The target is a DUF3006 domain-containing protein from Bacillaceae.

Target sequence: MAIYTVDSVEDGIAHLLLRENESISIHVEAEQLPGIKEGDIIEAKVTGRKVTSFKKLEKQTNNAKAYARELMQKLMKKNQK

Starting antibody Fv, numbered sequentially along each chain: VH: QVQLVQSGAEVKKPGSSVKVSCKASGGSFRTSALSWVRQAPGQGLEWMGWIIPLLDLTNYAQKFQGRVIITADESSNTAYMELNSLKSEDTAVYYCAKSRSIRLVQLPKGGRYYLDIWGQGTMVTVSS VL: DIVLTQTPLSLPVSLGDQASISCRSSQSLLDSDGDSYLHWYLQKPGQSPKLLIYKASNRYSGVPDRFSGSGSGTDFTLKISRVEAEDLGVYFCSQGDIIGVRTFGAGTKLELK

Predicted complex (target, then binder):
Amino acid sequence: MAIYTVDSVEDGIAHLLLRENESISIHVEAEQLPGIKEGDIIEAKVTGRKVTSFKKLEKQTNNAKAYARELMQKLMKKNQK
Amino acid sequence: QVQLVQSGAEVKKPGSSVKVSCKASGGSFRTSALSWVRQAPGQGLEWMGWIIPLLDLTNYAQKFQGRVIITADESSNTAYMELNSLKSEDTAVYYCAKSRSIRLVQLPKGGRYYLDIWGQGTMVTVSS
Amino acid sequence: DIVLTQTPLSLPVSLGDQASISCRSSQSLLDSDGDSYLHWYLQKPGQSPKLLIYKASNRYSGVPDRFSGSGSGTDFTLKISRVEAEDLGVYFCSQGDIIGVRTFGAGTKLELK
Repeated sequence: MAIYTVDSVEDGIAHLLLRENESISIHVEAEQLPGIKEGDIIEAKVTGRKVTSFKKLEKQTNNAKAYARELMQKLMKKNQK
Repeated sequence: QVQLVQSGAEVKKPGSSVKVSCKASGGSFRTSALSWVRQAPGQGLEWMGWIIPLLDLTNYAQKFQGRVIITADESSNTAYMELNSLKSEDTAVYYCAKSRSIRLVQLPKGGRYYLDIWGQGTMVTVSS
Repeated sequence: DIVLTQTPLSLPVSLGDQASISCRSSQSLLDSDGDSYLHWYLQKPGQSPKLLIYKASNRYSGVPDRFSGSGSGTDFTLKISRVEAEDLGVYFCSQGDIIGVRTFGAGTKLELK
């Protein structure tokens, strides 16, 4: 089981980034991750290109969104000078 | 195929408001910045602002601050632009536009900076 | 706001001509990553704008190689090596990253003599 960020979902393909090392990415069929949305943080077991189990980490997803929002707002204020 | 489809033309009186919709299909909605850009007849392009639906975060051009409200409904993949206190100078074609591809939760570093997907435009005429 | 000044505002050509359009920025668009965040769009009559060039010199997918962009910092150029009928319309330069305010030049109308 590892933790991934869902980077994109396009043309039936989900692009997953390994959260501990985002230079590592995996492409899987989106059908293997029913209900997944871009920006979700998931815990998943991936063997080859197959997802054998996964769980959405709702609290971690929400915390990451809040952090990203705050960071963007700070950068936007700094850029407006 | 990525598409942005906008609501139909509107005729408005000065002092009123208009709300234009922009429905995205065939691509990501929630993680890209969706911009609104207008063009008065015979004139150039004027950026009004953007929304990043994932973050519920907006940025507005100074000229429109206080008059424009950009929102998004993720359940319908639809963005909205509301412009209040309309004047005849607001007569224009209003476009929504966004990037085709997205960069997730690593914003701001993963964002795309150009507008490669454009809606068909919505003519808003403000006259008495 | 960053002001983009395009010259010329009107560029009459014959098909097959070379064309050159200038965009000058009131502030440097060069970022710490070495890229200049200047983009070029074409709006054909009755159509929405379409992206041609991003970050000064990168041709967008499907754009013919007769289009090229150059420049850095404050001075930018779009060149068309051999104008075709489908190239007619209004060309806009634009500046911006995801964080900042975006602005557009006034446009250059490429039209037949």

All structures and binding changes described here are a computational model's predictions, not observations.

## Step 1: heavy-chain 30, light-chain 99

Heavy-chain Arg30, which contacts target Lys37 and hydrogen-bonds to the Glu38 backbone, changes to Pro. Light-chain Ile99, against target Leu75 and Met76, changes to Val. Predicted affinity holds level, and the starting design remains the current lead. Val99 adds Met72 and Asn79 as neighbours. Pro30 loses the hydrogen bond but also removes a positive charge near target Lys65, so the effects may cancel.

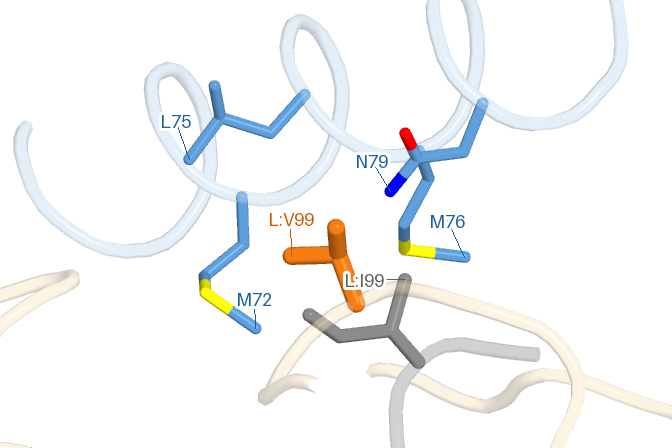
Light-chain Ile99 to Val, with the old side chain gray, the new one orange, and target Met72, Leu75, Met76 and Asn79 blue. Here and below, any dashes link polar atoms that lie close in one sampled model; the text follows the consensus of the predictions, so the two can differ.

## Step 2: heavy-chain 102 and 104

Heavy-chain Ile102, grazing target Asp7, becomes Thr, and Leu104, against target Gly39, becomes His. Predicted affinity is about the same, and neither change is kept. Thr102 stays marginal. His104 hydrogen-bonds to the Gly39 backbone, perhaps only repaying the cost of shedding water.

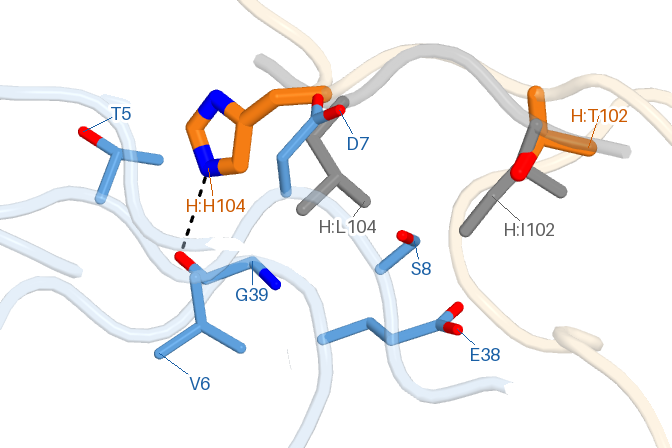
Heavy-chain Leu104 to His and Ile102 to Thr, with target Asp7, Glu38 and Gly39.

## Step 3: heavy-chain 57 and 100

Heavy-chain Leu57 to Ile alters a residue lying along target Met72, Gln73 and Met76, while Arg100 to Gly removes a faint contact with target Glu10. The current lead stands, with predicted affinity essentially unchanged. Ile57 keeps those helix contacts and adds Arg69, suggesting that either hydrophobic shape fits. Gly100 has no lasting contact.

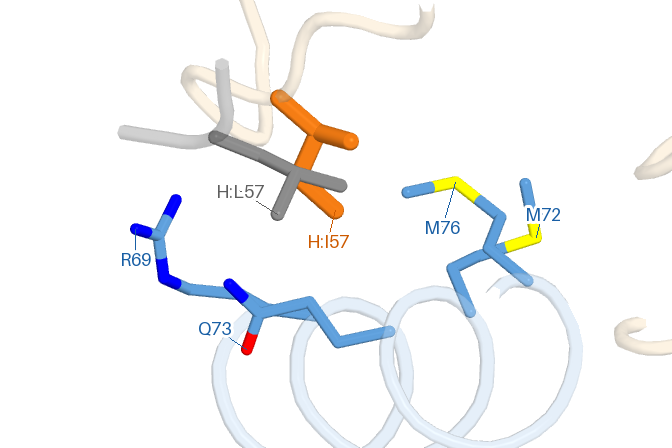
Heavy-chain Leu57 to Ile, with target Arg69, Met72, Gln73 and Met76.

## Step 4: heavy-chain 28 and 101

Heavy-chain Ser28 changes to Asp and Ser101 to Gly. The serines only brush target Glu38 and Glu10, respectively. Predicted affinity stays put, and the pair is dropped. Neither replacement engages the target, and there was probably little to lose.

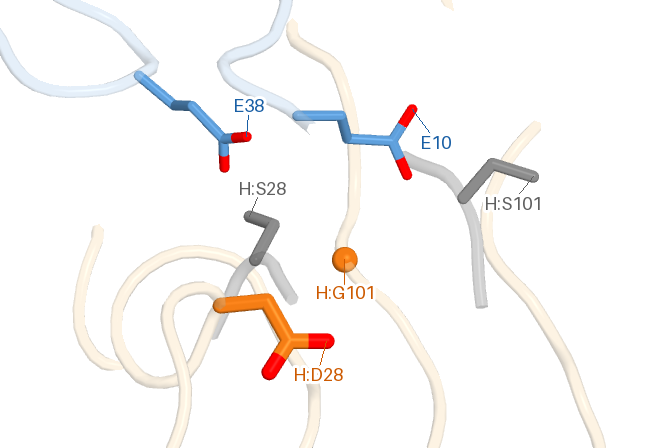
Heavy-chain Ser28 to Asp and Ser101 to Gly, with target Glu10 and Glu38.

## Step 5: heavy-chain 101 and 104

Heavy-chain Ser101, at the edge of target Glu10, becomes Asp, and Leu104, beside target Gly39, becomes Ile. With no real shift in predicted affinity, the current lead stays. Both new residues lack stable contacts, which suggests that Leu104 contributes little.

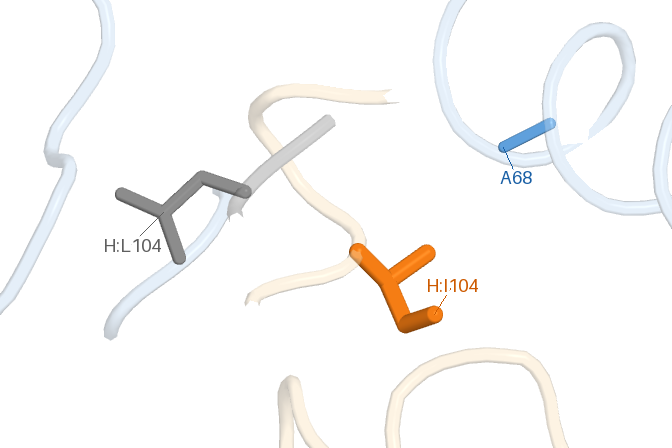
Heavy-chain Leu104 to Ile near target Ala68, with the old binder overlaid on the new pose.

## Step 6: heavy-chain 100 and 104

Heavy-chain Arg100 to His and Leu104 to Lys replace residues that skim target Glu10 and rest on target Gly39, respectively. Predicted affinity is flat, so neither is adopted. Both contacts disappear, further evidence that they are dispensable.

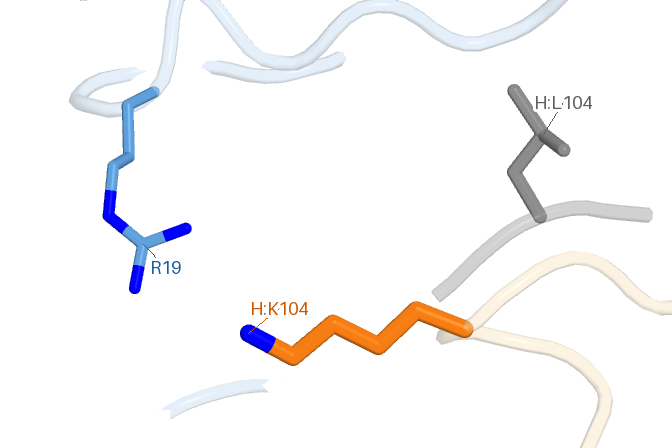
Heavy-chain Leu104 to Lys near target Arg19, with the old binder overlaid on the new pose.

## Step 7: heavy-chain 54 and 56

Heavy-chain Leu54, against target Lys65, changes to Glu. Heavy-chain Asp56, whose backbone hydrogen-bonds to target Arg69, changes to Arg. Predicted affinity falls sharply, and the pair is discarded. No reliable binding pose emerges, so explanations are tentative: Glu54 may spoil a hydrophobic contact, or Arg56 may repel Arg69.

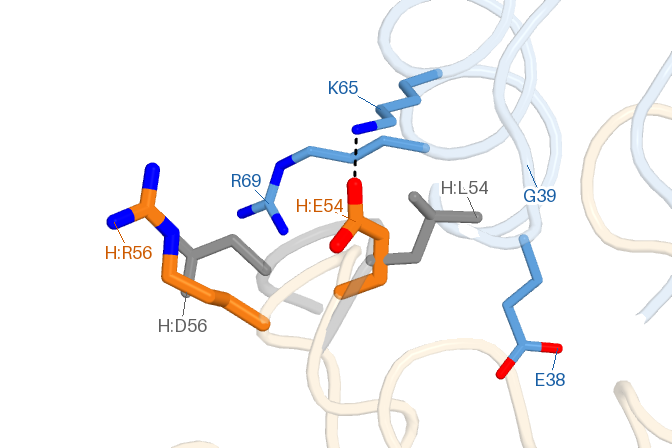
Heavy-chain Leu54 to Glu and Asp56 to Arg, with target Glu38, Gly39, Lys65 and Arg69.

## Step 8: heavy-chain 105, light-chain 99

Heavy-chain Val105, touching only target Thr5, becomes Tyr. Light-chain Ile99, against target Leu75 and Met76, becomes Val. Predicted affinity rises substantially, making this the current lead. Tyr105 spans Thr5, Gly39, Ile41, Ala64 and Lys65 and hydrogen-bonds to the Gly39 backbone. Val99 makes the same contacts as in step 1, where no gain appeared. The likelier cause is therefore the ring, which seems to fill a space between the target's strands and helix that valine cannot.

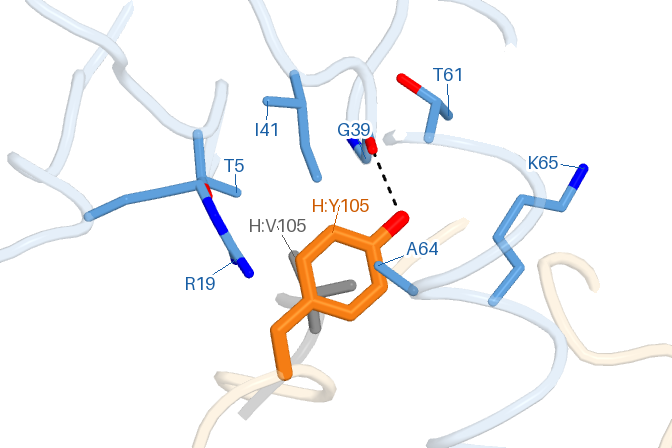
Heavy-chain Val105 to Tyr, with target Thr5, Gly39, Ile41, Ala64 and Lys65.

## Step 9: heavy-chain 57 and 105

Heavy-chain Leu57, along target Met72, Gln73 and Met76, changes to Val. Heavy-chain Tyr105, hydrogen-bonded to target Gly39, changes to Phe. Predicted affinity falls, and the current lead is retained. Val57 keeps Met76 and gains Arg69 but gives up Met72 and Gln73. Phe105 loses Gly39 and Lys65. Either the shorter side chain or the missing hydroxyl could be responsible.

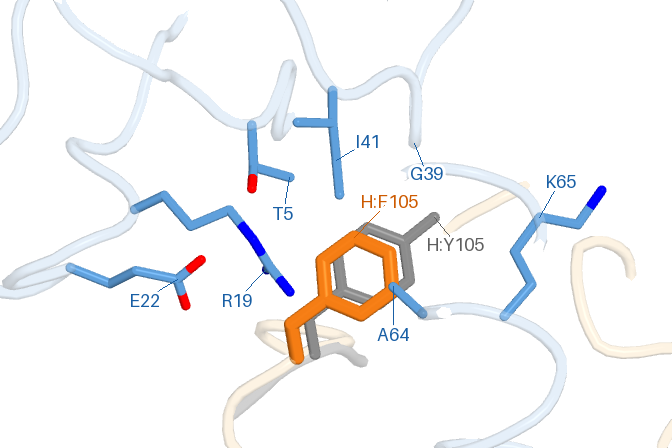
Heavy-chain Tyr105 to Phe, with target Thr5, Gly39, Ile41, Ala64 and Lys65.

## Step 10: heavy-chain 52 and 54

Heavy-chain Ile52, just reaching target Met72, becomes Phe, and Leu54, against target Gly39 and Lys65, becomes Asp. A large fall in predicted affinity rules the pair out. Phe52 sits more firmly on Met72. Asp54 contacts Lys65 and bonds to it through its backbone but forms no salt bridge, and neighbouring heavy-chain Leu55 loses Lys65. Together with step 7, this suggests that position 54 tolerates acids poorly, though the bulk of Phe52 could also matter.

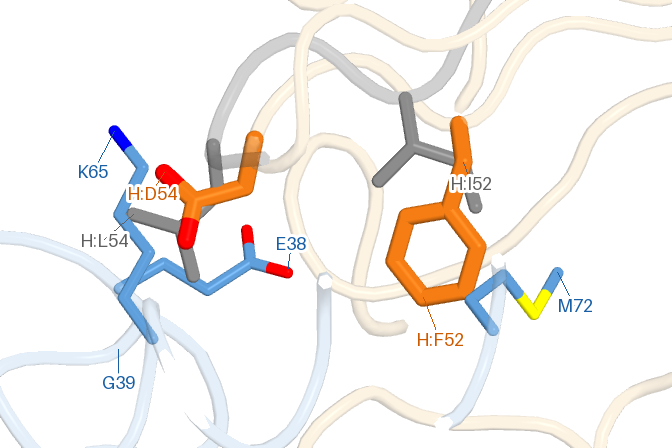
Heavy-chain Leu54 to Asp and Ile52 to Phe, with target Gly39, Lys65 and Met72.

## Step 11: heavy-chain 30 and 107

Heavy-chain Arg30, touching target Lys37 and bonded to the Glu38 backbone, changes to His. Heavy-chain Leu107, against target Met72, changes to Ile. Predicted affinity falls, so both are set aside. His30 merely grazes Glu38, Ile107 keeps Met72, and light-chain Val99 loses target Met76. Since Arg30 was replaced without net loss in step 1, its missing bond is an incomplete explanation.

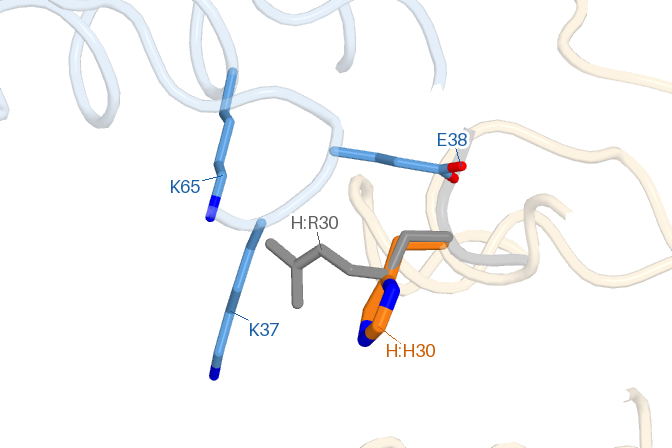
Heavy-chain Arg30 to His, with target Lys37, Glu38 and Lys65.

## Step 12: heavy-chain 54, light-chain 102

Heavy-chain Leu54, against target Gly39 and Lys65, becomes Ile. Light-chain Arg102, which has no persistent target contact, becomes Ala. Predicted affinity rises, and both changes enter the current lead. Ile54 keeps Lys65, while Ala102 stays clear of the target. Elsewhere, heavy-chain Arg103 bonds to the target's Glu22 backbone and Pro108 meets Leu75, but other hydrogen bonds vanish. The contacts do not clearly explain the gain.

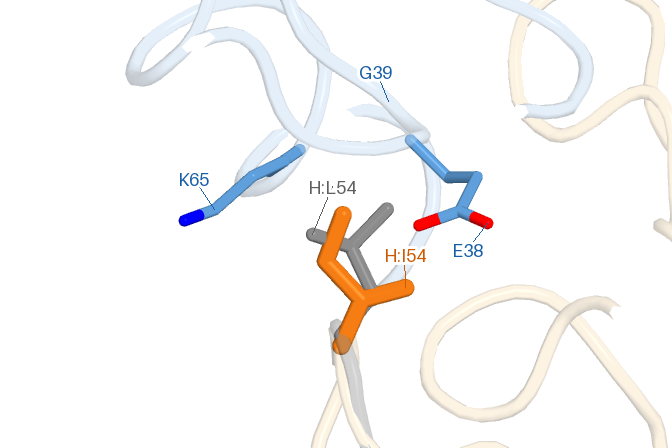
Heavy-chain Leu54 to Ile, with target Glu38, Gly39 and Lys65.

## Step 13: heavy-chain 101, light-chain 98

Heavy-chain Ser101, now hydrogen-bonded to the backbone of target Asp7, changes to Asn. Light-chain Ile98, against target Met72, changes to Leu. Predicted affinity rises, and this becomes the current lead. Asn101 bonds to both the backbone and side chain of Asp7, while Leu98 only brushes Met72 and Met76. An amide donating to a carboxylate is a plausible source of the gain, although the changes are not tested separately.

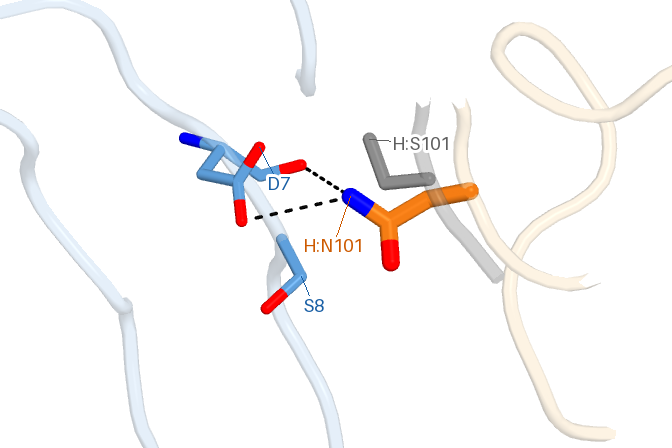
Heavy-chain Ser101 to Asn, with target Asp7 and Ser8.

## Step 14: heavy-chain 28 and 31

Heavy-chain Ser28, lightly touching target Glu10 and Glu38, becomes Asp, and Thr31, against Glu38, becomes Asn. The pair is not kept, as predicted affinity falls. Asn31 adds hydrogen bonds with Asp7 and Glu38, but heavy-chain Asn101 loses its bond to the Asp7 side chain. Asp28 now lies near negatively charged Glu38, unlike in step 4, where it made no contact. Repulsion and the lost bond may outweigh the additions.

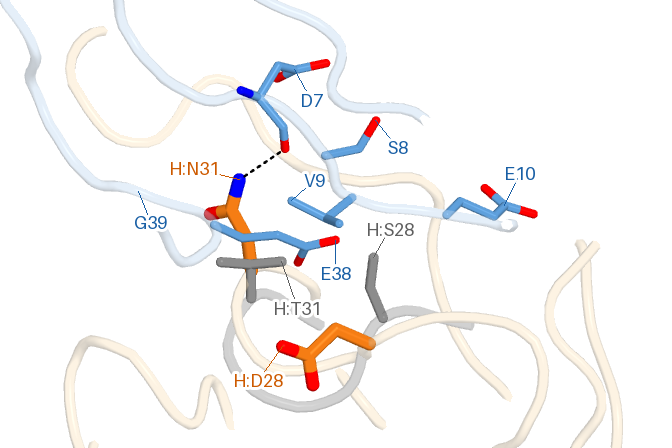
Heavy-chain Thr31 to Asn and Ser28 to Asp, with target Asp7, Glu10 and Glu38.

## Step 15: heavy-chain 100 and 105

Heavy-chain Arg100, currently free of the target, changes to Pro. Heavy-chain Tyr105, nestled among target Thr5, Gly39, Ile41, Ala64 and Lys65, changes to Ile. Predicted affinity falls steeply, leaving the current lead in place. Ile105 abandons that site for Glu22, and heavy-chain Asn101 and Gln106 lose bonds to target Asp7 and Glu22. Losing the ring probably matters, though Pro100, still without contacts, may also distort the loop.

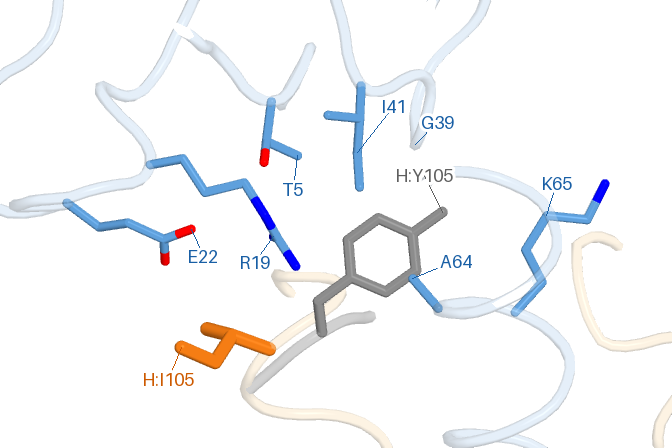
Heavy-chain Tyr105 to Ile, with target Thr5, Glu22, Gly39, Ile41, Ala64 and Lys65.

## Step 16: heavy-chain 54 and 105

Heavy-chain Ile54, modelled here against target Gly39 and Lys65, becomes Val, and Tyr105, bonded to the Gly39 backbone, becomes Phe. Predicted affinity hardly moves, and the current lead stays. Both lose Gly39, but Val54 keeps Lys65, and Phe105 keeps Thr5, Ile41, Ala64 and Lys65. The ring thus seems more important than its hydroxyl, which points toward Val57 as the problem in step 9.

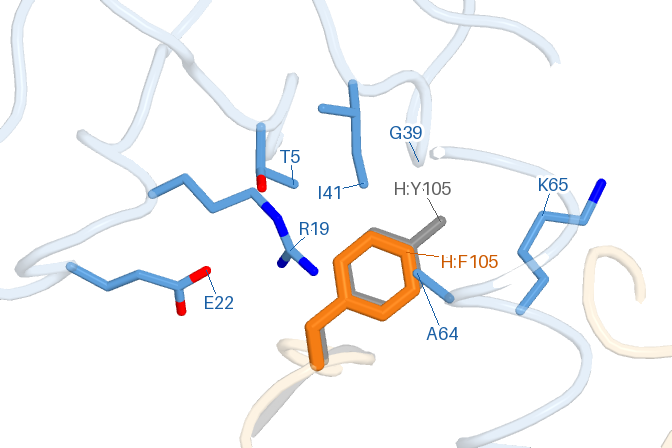
Heavy-chain Tyr105 to Phe, with target Thr5, Gly39, Ile41, Ala64 and Lys65.

## The resulting design

The best design comes from step 13, with a confidently modelled interface and predicted affinity far above the start. It carries heavy-chain Leu54 to Ile, Ser101 to Asn and Val105 to Tyr, plus light-chain Ile98 to Leu, Ile99 to Val and Arg102 to Ala.

Its sequence: VH: QVQLVQSGAEVKKPGSSVKVSCKASGGSFRTSALSWVRQAPGQGLEWMGWIIPILDLTNYAQKFQGRVIITADESSNTAYMELNSLKSEDTAVYYCAKSRNIRLYQLPKGGRYYLDIWGQGTMVTVSS VL: DIVLTQTPLSLPVSLGDQASISCRSSQSLLDSDGDSYLHWYLQKPGQSPKLLIYKASNRYSGVPDRFSGSGSGTDFTLKISRVEAEDLGVYFCSQGDLVGVATFGAGTKLELK

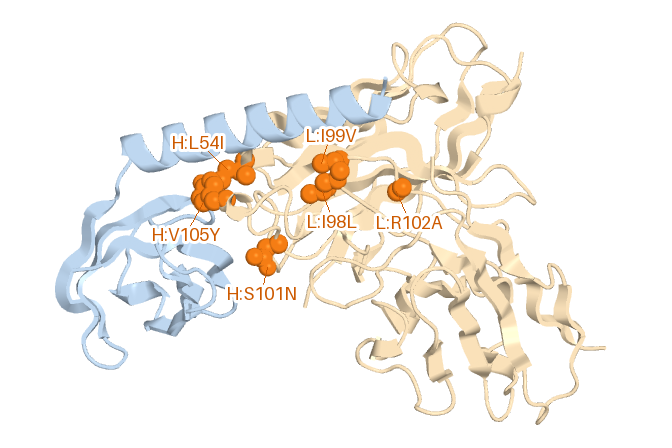
The final complex, with the target pale blue, the binder pale orange, and side chains that differ from the start as orange spheres.

## What the predictions favor

The clearest preference is for an aromatic ring at heavy-chain 105, among target Thr5, Ile41, Ala64 and Lys65. The predictions also favor a hydrophobic residue at heavy-chain 54 against Lys65, and Leu or Ile at 57 along Met72, Gln73 and Met76. Heavy-chain Trp50, Leu107 and Pro108 and light-chain Val99 provide further nonpolar cover for the helix around Met72, Leu75 and Met76.

The target's acidic residues appear to suit hydrogen-bond donors: heavy-chain Asn101 and salt-bridging Arg103 at Asp7, and Gln106 at Glu22. Heavy-chain 102 and 104 seem tolerant, at least in the starting design.

On evidence from paired changes, the heavy-chain choices to avoid are acids at 54, a non-aromatic residue at 105, a shorter side chain at 57, and negative charge close to target Glu38. Extra hydrogen bonds alone do not reliably raise predicted affinity.